User: The target is a TNase-like domain-containing protein from unclassified Caudoviricetes.

Target sequence: MSISLYNYKINVIRVIDGDTIYAEIDLGFNIRIKDYIRFDGVDTPETRGSTATDLGQWAKMYTSLWLRGLEGQFDELKTLNLDEAWSKVPRSDTGPWLTNLYLDSKSYNDREKYGRILGYIYRNEALSLNTRLLQEGLKK

Starting minibinder sequence: QMDAEDEFFLLVDEYESKKKKANGKERKRIERQLEDMYYYYKKFRAEQITDKEFGQKLKEAIQ

A model of the two together, with the target as the first chain:
Amino acid sequence: MSISLYNYKINVIRVIDGDTIYAEIDLGFNIRIKDYIRFDGVDTPETRGSTATDLGQWAKMYTSLWLRGLEGQFDELKTLNLDEAWSKVPRSDTGPWLTNLYLDSKSYNDREKYGRILGYIYRNEALSLNTRLLQEGLKK
Amino acid sequence: QMDAEDEFFLLVDEYESKKKKANGKERKRIERQLEDMYYYYKKFRAEQITDKEFGQKLKEAIQ
Repeated sequence: MSISLYNYKINVIRVIDGDTIYAEIDLGFNIRIKDYIRFDGVDTPETRGSTATDLGQWAKMYTSLWLRGLEGQFDELKTLNLDEAWSKVPRSDTGPWLTNLYLDSKSYNDREKYGRILGYIYRNEALSLNTRLLQEGLKK
Repeated sequence: QMDAEDEFFLLVDEYESKKKKANGKERKRIERQLEDMYYYYKKFRAEQITDKEFGQKLKEAIQ
């Protein structure tokens, strides 16, 4: 097991898409930044535009639930139409969020093409949100 | 409420997906749109334009 050198406590501010959030990242020593995090190793379907699919909305919903510890509701919510399912989920910019969330970044400056921070999102579990999205089939 | 930076990341994901399925002139148009959006994003991050100005540039780039 390798030691993670770039593991940071985060606080979610809002969910942008199934694989993207805006968060406060605690760098230690009372230094916090706010930035976009793109989940590495997973590509959720688009939620808008001509390439959007309902699967993109389901992915965003799963991410929204998981970051609150509510992903156990997802199987039941999938039995509803999308609008009804969303009516039972808090807004993407409204808490409460889990307080034990961490970003694991592979390097001190791992960013994707457009500048979002690349990494894996963990809570007190072995599997990342990135992996959970793949396991749920919430990818392109 | 979605600000222009949120919209930028949604748009670049959308347009990168459109680019994968496009060819010829359409693909080049999409590449130009992505380059324009990213150019103004860099200006926004450098505090050379405001959020409102950036949002307007995003709208112009995808017209």

Expert: All structures and outcomes discussed here are computed predictions, not experimental measurements.

User: Binder V12, in helix 1, rests against target Y114. What is the expected affinity change for the V12I mutant?

Expert: None to speak of, so the parent sequence, meaning the best design so far, keeps V12. Isoleucine meets the same ring, and its extra methyl group apparently adds little.

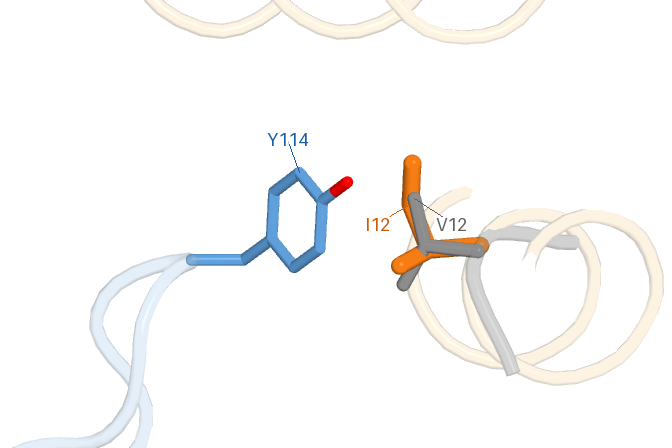
V12I beside target Y114, with the old side chain in gray, the new one in orange and target residues in blue. Each close-up shows one of several predicted models, with close polar atoms joined by dashes; the description keeps to bonds found in a majority of the models.

User: Binder S17, in helix 1, hydrogen-bonds to target E46 and K140 and contacts T51. Does S17P compromise binding relative to the parent sequence?

Expert: Yes, it is predicted to compromise it severely. No reliable bound arrangement emerges. Proline lacks both the hydroxyl and the backbone NH, so it probably distorts the helix as well as removing the hydrogen bonds.

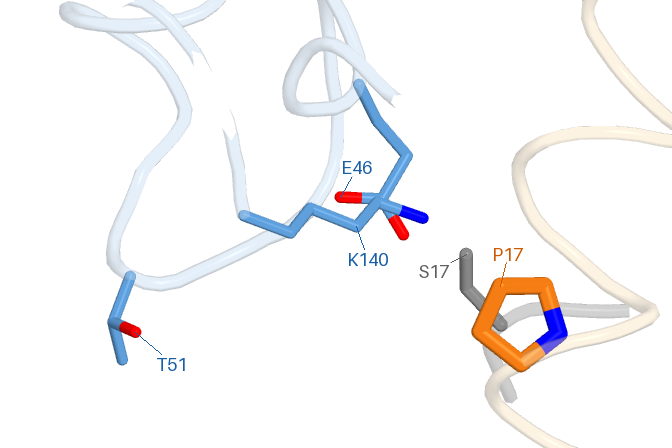
S17P with target E46, T51 and K140.

User: Binder D3, in the loop before helix 1, forms a salt bridge with target R14. Would D3P disrupt binding?

Expert: No, it enhances predicted binding, and D3P joins the parent sequence. P3 only grazes target R14, so the contacts don't explain the gain. Ahead of a helix, proline's rigidity may help steady the backbone.

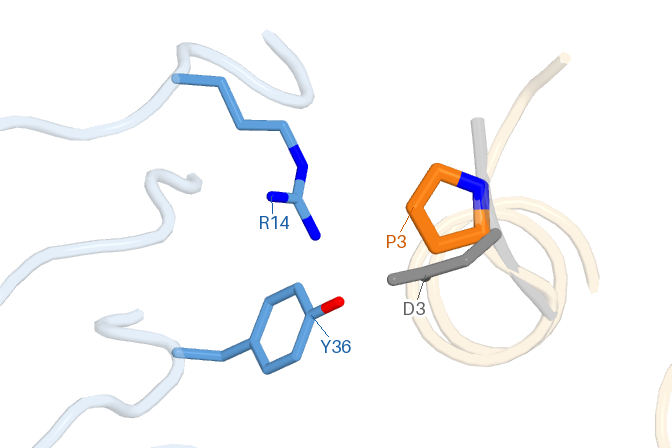
D3P with target R14 and Y36.

User: Binder E47 lies in a loop and has no lasting contact with the target. Does E47G strengthen or weaken the complex?

Expert: Neither, by the predictions, and E47 stays. Glycine doesn't engage the target either, which likely explains the indifference.

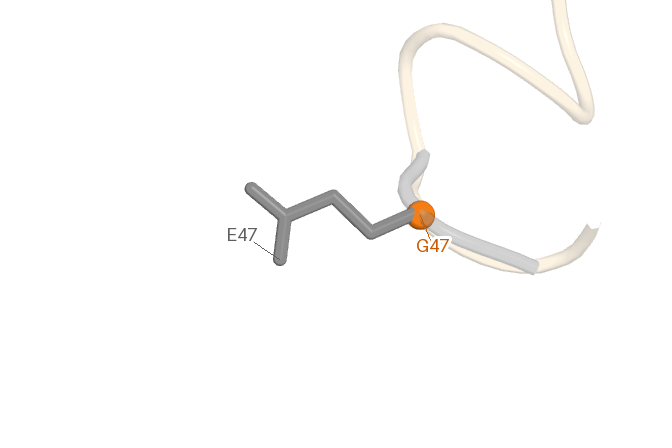
E47G, with no target residue near enough to draw.

User: Binder Y41, in helix 2, just brushes target Y114. Is Y41H expected to increase affinity?

Expert: Yes, an increase is expected, and Y41H is carried forward. Histidine's contact with target Y114 is also marginal, but binder R45 now forms a salt bridge with target D35, while approaching the like-charged target R111. The benefit may therefore be indirect, through how helix 2 settles.

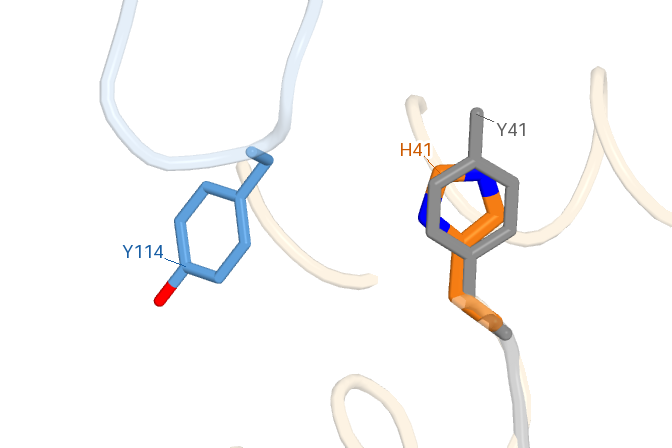
Y41H with target Y114.

User: Binder L11, in helix 1, makes no consistent target contact. Is the L11R mutant a poorer binder than the parent sequence?

Expert: Yes, it is predicted to be poorer. The arginine sits near target R48, and binder D13 comes close to target E46. Both pairings bring like charges together, so repulsion is a plausible cause.

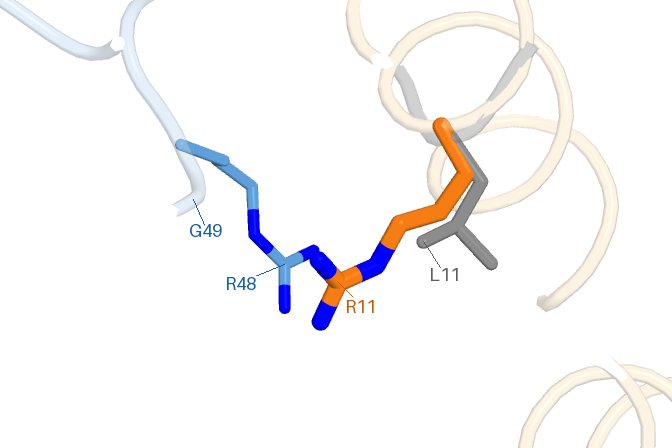
L11R with target R48 and G49.

User: Binder L10, in helix 1, nestles against target I16, D17 and R48. What affinity change is expected for L10D?

Expert: A large decrease. The binder is modelled in a different placement, where D10 has no stable contact with the target. Aspartate probably cannot replace leucine's nonpolar packing, and in the original placement it would put a negative charge beside target D17.

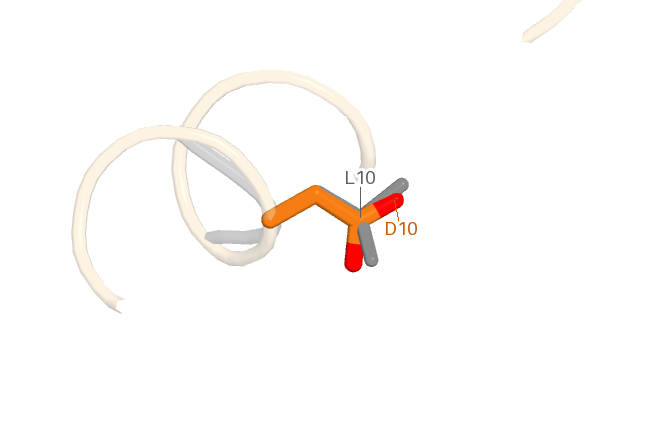
L10D, with no target residue within drawing range.

User: In the parent sequence, E7 in helix 1 forms a salt bridge with target R48, while binder Q33 in helix 2 has no regular target partner. Does E7V+Q33I compromise binding?

Expert: Yes, predicted binding suffers greatly. The mutant has no dependable docked structure. Valine cannot keep the salt bridge, and both new residues are beta-branched, which helices tend to disfavor, but neither substitution can be singled out.

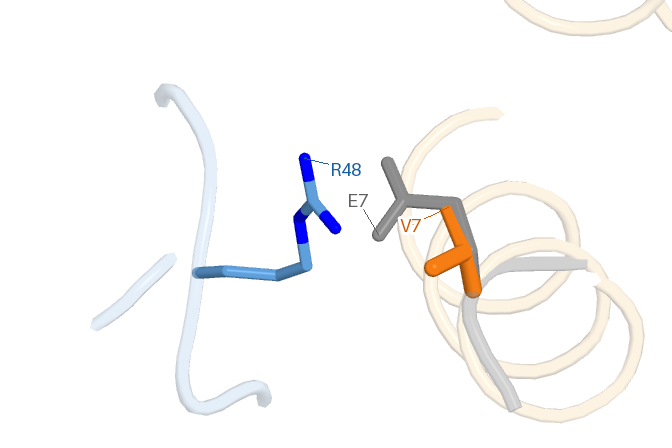
E7V with target R48, the mutant overlaid on the parent sequence's pose.

User: Binder D6, in helix 1, lies against target R14, I16 and Y36, with a salt bridge to R14 and hydrogen bonds to Y36, including one involving backbone. Binder L11 has no steady partner. Would D6L+L11A disrupt binding?

Expert: Yes, modelled binding is badly disrupted. The binder docks differently, and neither new residue holds a target contact. Losing the polar network of binder D6 is the likelier cause, though this pair doesn't isolate it.

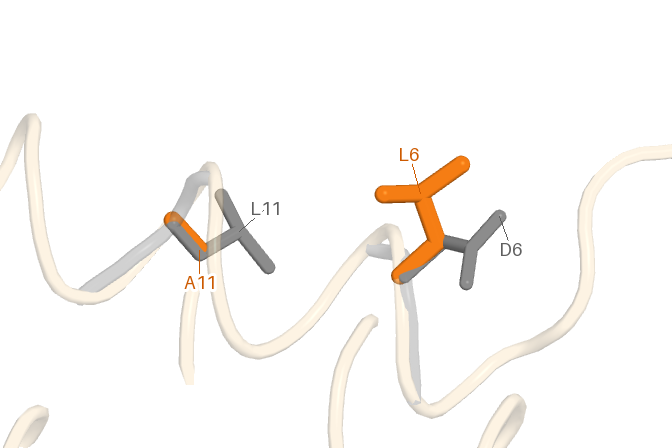
D6L+L11A, with no target residue close enough to show.

User: In helix 1, binder D13 forms a salt bridge with target R116, near the acidic target D17 and D19. Binder E16 pairs with target K113, and both touches and hydrogen-bonds to target Y114. Does D13L+E16K strengthen or weaken the complex?

Expert: It is predicted to weaken it sharply. No credible binding mode is found. Leucine cannot pair with target R116, and lysine would face a like charge at target K113, so either or both could be responsible.

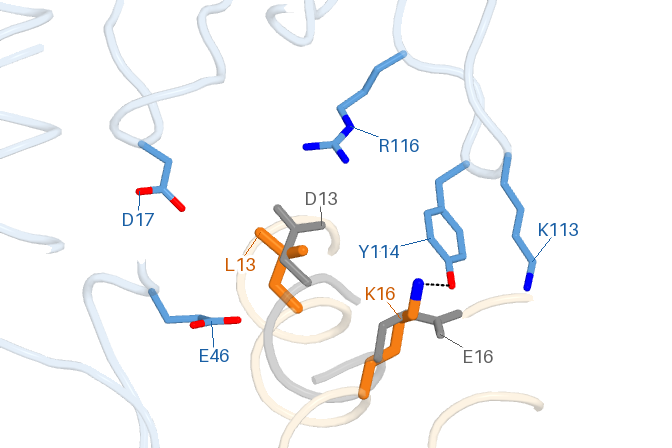
D13L+E16K with target D17, E46, K113, Y114 and R116.

User: Binder D6 has that salt bridge to target R14 and those hydrogen bonds to target Y36. Is D6E expected to increase affinity?

Expert: No, a large decrease is expected. Glutamate still lies against target R14, I16 and Y36 and keeps the salt bridge, but the hydrogen bonds to Y36 vanish. The extra methylene probably puts the carboxylate out of register, suggesting that length matters here even when charge is preserved.

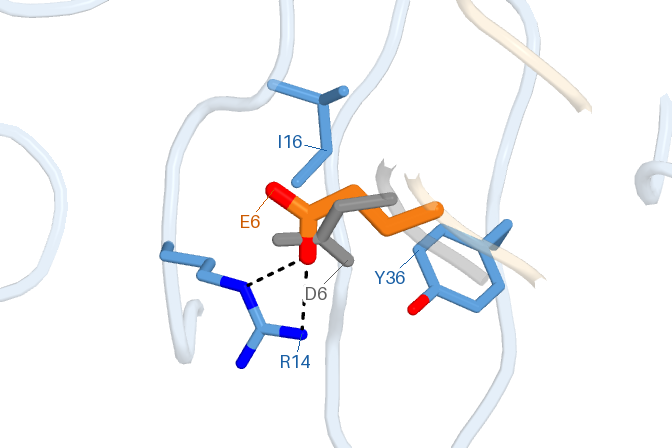
D6E with target R14, I16 and Y36.

User: Binder E7 pairs with target R48, and binder R45, in helix 2, pairs with target D35 near target R111. Is E7V+R45L a poorer binder than the parent sequence?

Expert: Yes, far poorer in the predictions. Its position on the target is too uncertain for contacts to be read. Removing a salt bridge from each helix may be costly. Both mutants containing E7V fare badly, which casts suspicion on it without isolating it.

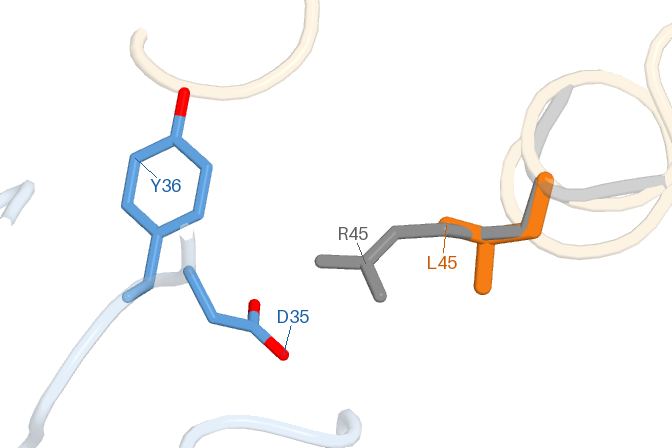
R45L with target D35 and Y36, the mutant superimposed on the parent sequence's pose.

User: Binder F9, in helix 1, sits among target Y36, Y114 and R116, and binder R45 bridges to target D35. What is the expected affinity change for F9H+R45Y?

Expert: A steep drop. No well-defined complex results. The smaller, more polar histidine may fill phenylalanine's aromatic niche poorly, but tyrosine also gives up a salt bridge, so the blame can't be apportioned.

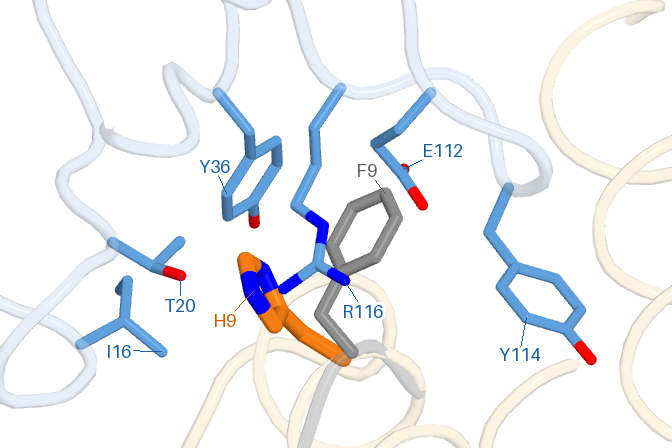
F9H with target residues including Y36, Y114 and R116, the mutant overlaid on the parent sequence's pose.

User: Binder F8, in helix 1, leans on target Y114, and binder D13 pairs with target R116. Does F8V+D13E compromise binding relative to the parent sequence?

Expert: Yes, computed binding is weaker. V8 loses hold of target Y114. E13 keeps the bridge to target R116 and adds one to target R38, but lies near the acidic target D19, D43 and E46. Lost aromatic packing, repulsion or both may outweigh the added bridge.

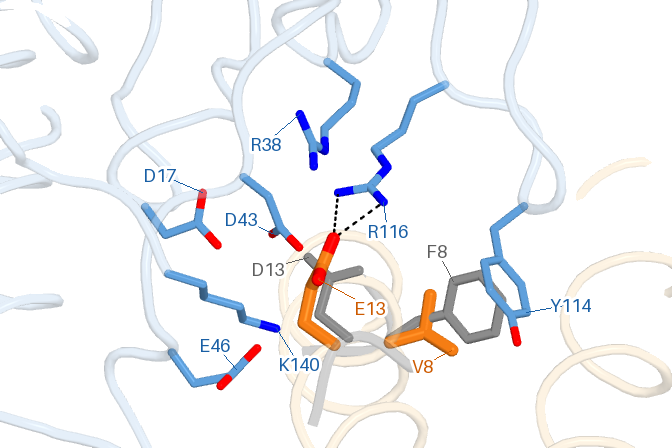
F8V+D13E with target residues including R38, D43, E46, Y114 and R116.

User: In helix 2, binder Y38 rests on target Y114, while binder R45 pairs with target D35 near target R111. Would Y38S+R45K disrupt binding?

Expert: No, it is predicted to enhance binding, and both substitutions enter the parent sequence. S38 hardly reaches target Y114, and K45 has no persistent target contact, so new contacts don't account for the gain. Less crowding at target Y114 or less repulsion from target R111 might, but neither substitution can take the credit alone.

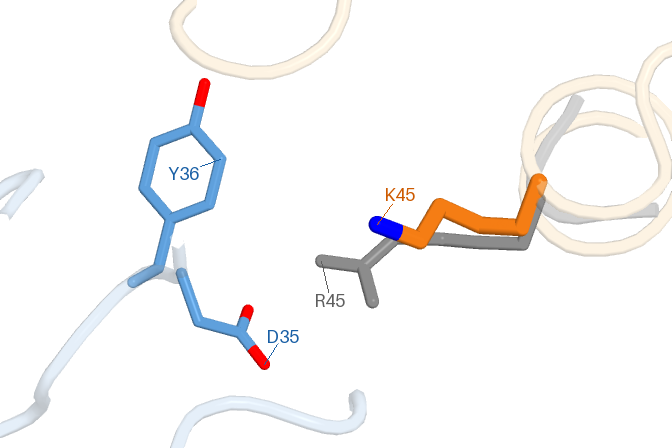
R45K with target D35 and Y36.

User: Binder V12 contacts target Y114, and binder S17 hydrogen-bonds to target E46 and K140. Does V12I+S17H strengthen or weaken the complex?

Expert: It does neither as modelled, so the parent sequence stands. I12 still meets target Y114. H17 keeps the hydrogen bond to target E46 and lies against it and target T51, perhaps offsetting the lost bond to target K140. This tolerance supports a backbone explanation for S17P.

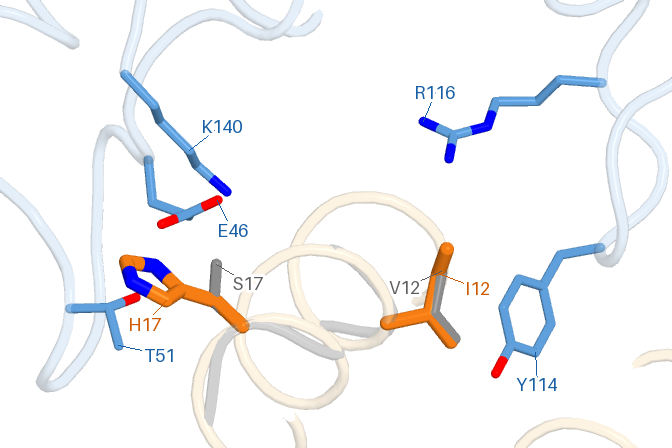
V12I+S17H with target E46, T51, Y114, R116 and K140.

User: Binder V12 sits against target Y114, and binder K20, further along helix 1, skims target D43. Is V12A+K20R expected to increase affinity?

Expert: No, little change is expected, and neither is kept. A12 still reaches target Y114. R20 gains a salt bridge with target D43 but also nears target K140, so attraction and repulsion may cancel.

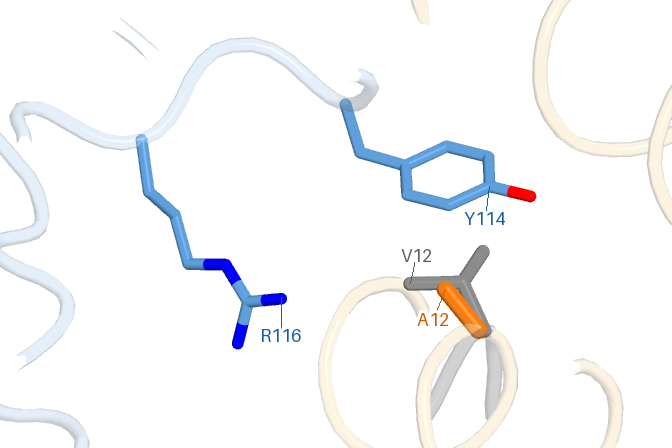
V12A with target Y114 and R116.

User: Binder E14, in helix 1, lies against target G49. Is the E14G mutant a poorer binder than the parent sequence?

Expert: No, it is predicted to be equivalent, and E14 stays. G14 makes only glancing contact with target E46 and T51, and the bridge from binder E7 to target R48 disappears. This suggests that neither the E14 side chain nor that bridge is essential, so the bridge alone probably doesn't explain the E7V mutants.

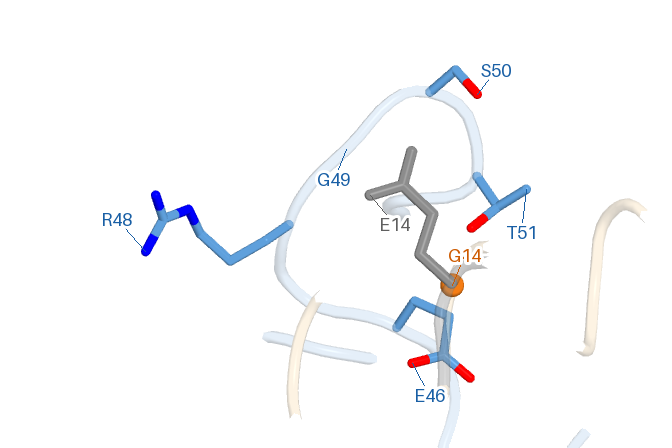
E14G with target E46, R48, G49, S50 and T51.

User: Binder D13 pairs with target R116 beside target D17 and D19, and binder S38 only grazes target Y114. What affinity change is expected for D13N+S38L?

Expert: A decrease. N13 hydrogen-bonds to target D17 and R116, and L38 restores packing against target Y114. Losing the salt bridge may cost more than relieving the repulsion gains, or bulk at binder position 38 may be unhelpful. The two effects aren't separated.

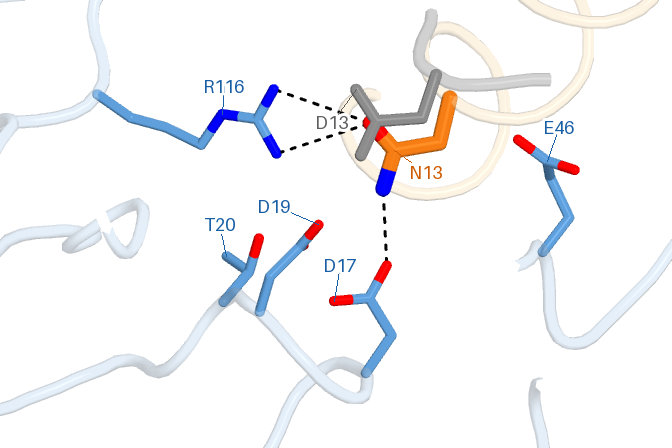
D13N with target D17, D19, T20, E46 and R116.

User: Which sequence comes out best overall?

Expert: The one carrying D3P+Y38S+Y41H+R45K. It is predicted to bind far better than the starting sequence, with a confidently modelled interface.

Best sequence: QMPAEDEFFLLVDEYESKKKKANGKERKRIERQLEDMSYYHKKFKAEQITDKEFGQKLKEAIQ

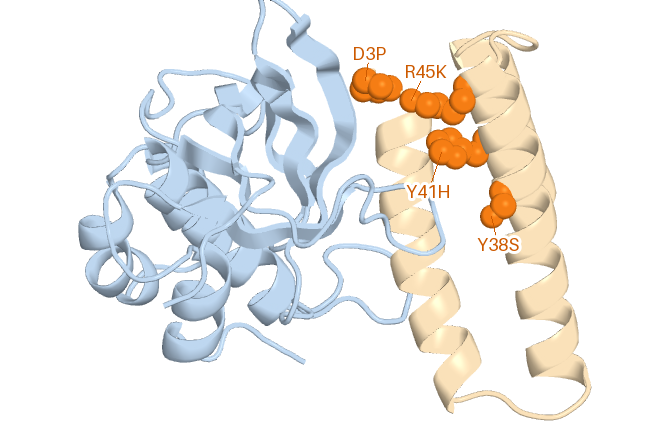
The whole final complex, with the target in pale blue, the binder in pale orange and the side chains that differ from the start as orange spheres.

User: What does this target want from a binder?

Expert: The predictions favor an interface carried by helix 1. The clearest preferences are aspartate at binder position 6, sized to engage both target R14 and Y36, and a nonpolar side chain such as leucine at 10, against target I16. Paired substitutions suggest, less directly, keeping aromatic rings at 8 and 9 around target Y114, aspartate at 13 for target R116, and glutamate at 16 for target K113 and Y114. Glutamate also looks safer than valine at 7, although its salt bridge seems dispensable.

Binder positions 12, 14, 17, 20 and 47 allow some variation. The predicted gains lie around the edge of the interface: proline at 3, histidine at 41, and serine at 38 together with lysine at 45. None of these side chains makes a firm target contact, so more contact need not mean better predicted binding.

The predictions disfavor proline within helix 1 at 17, aspartate at 10, arginine at 11 near target R48, and even the modest lengthening of binder D6 to glutamate.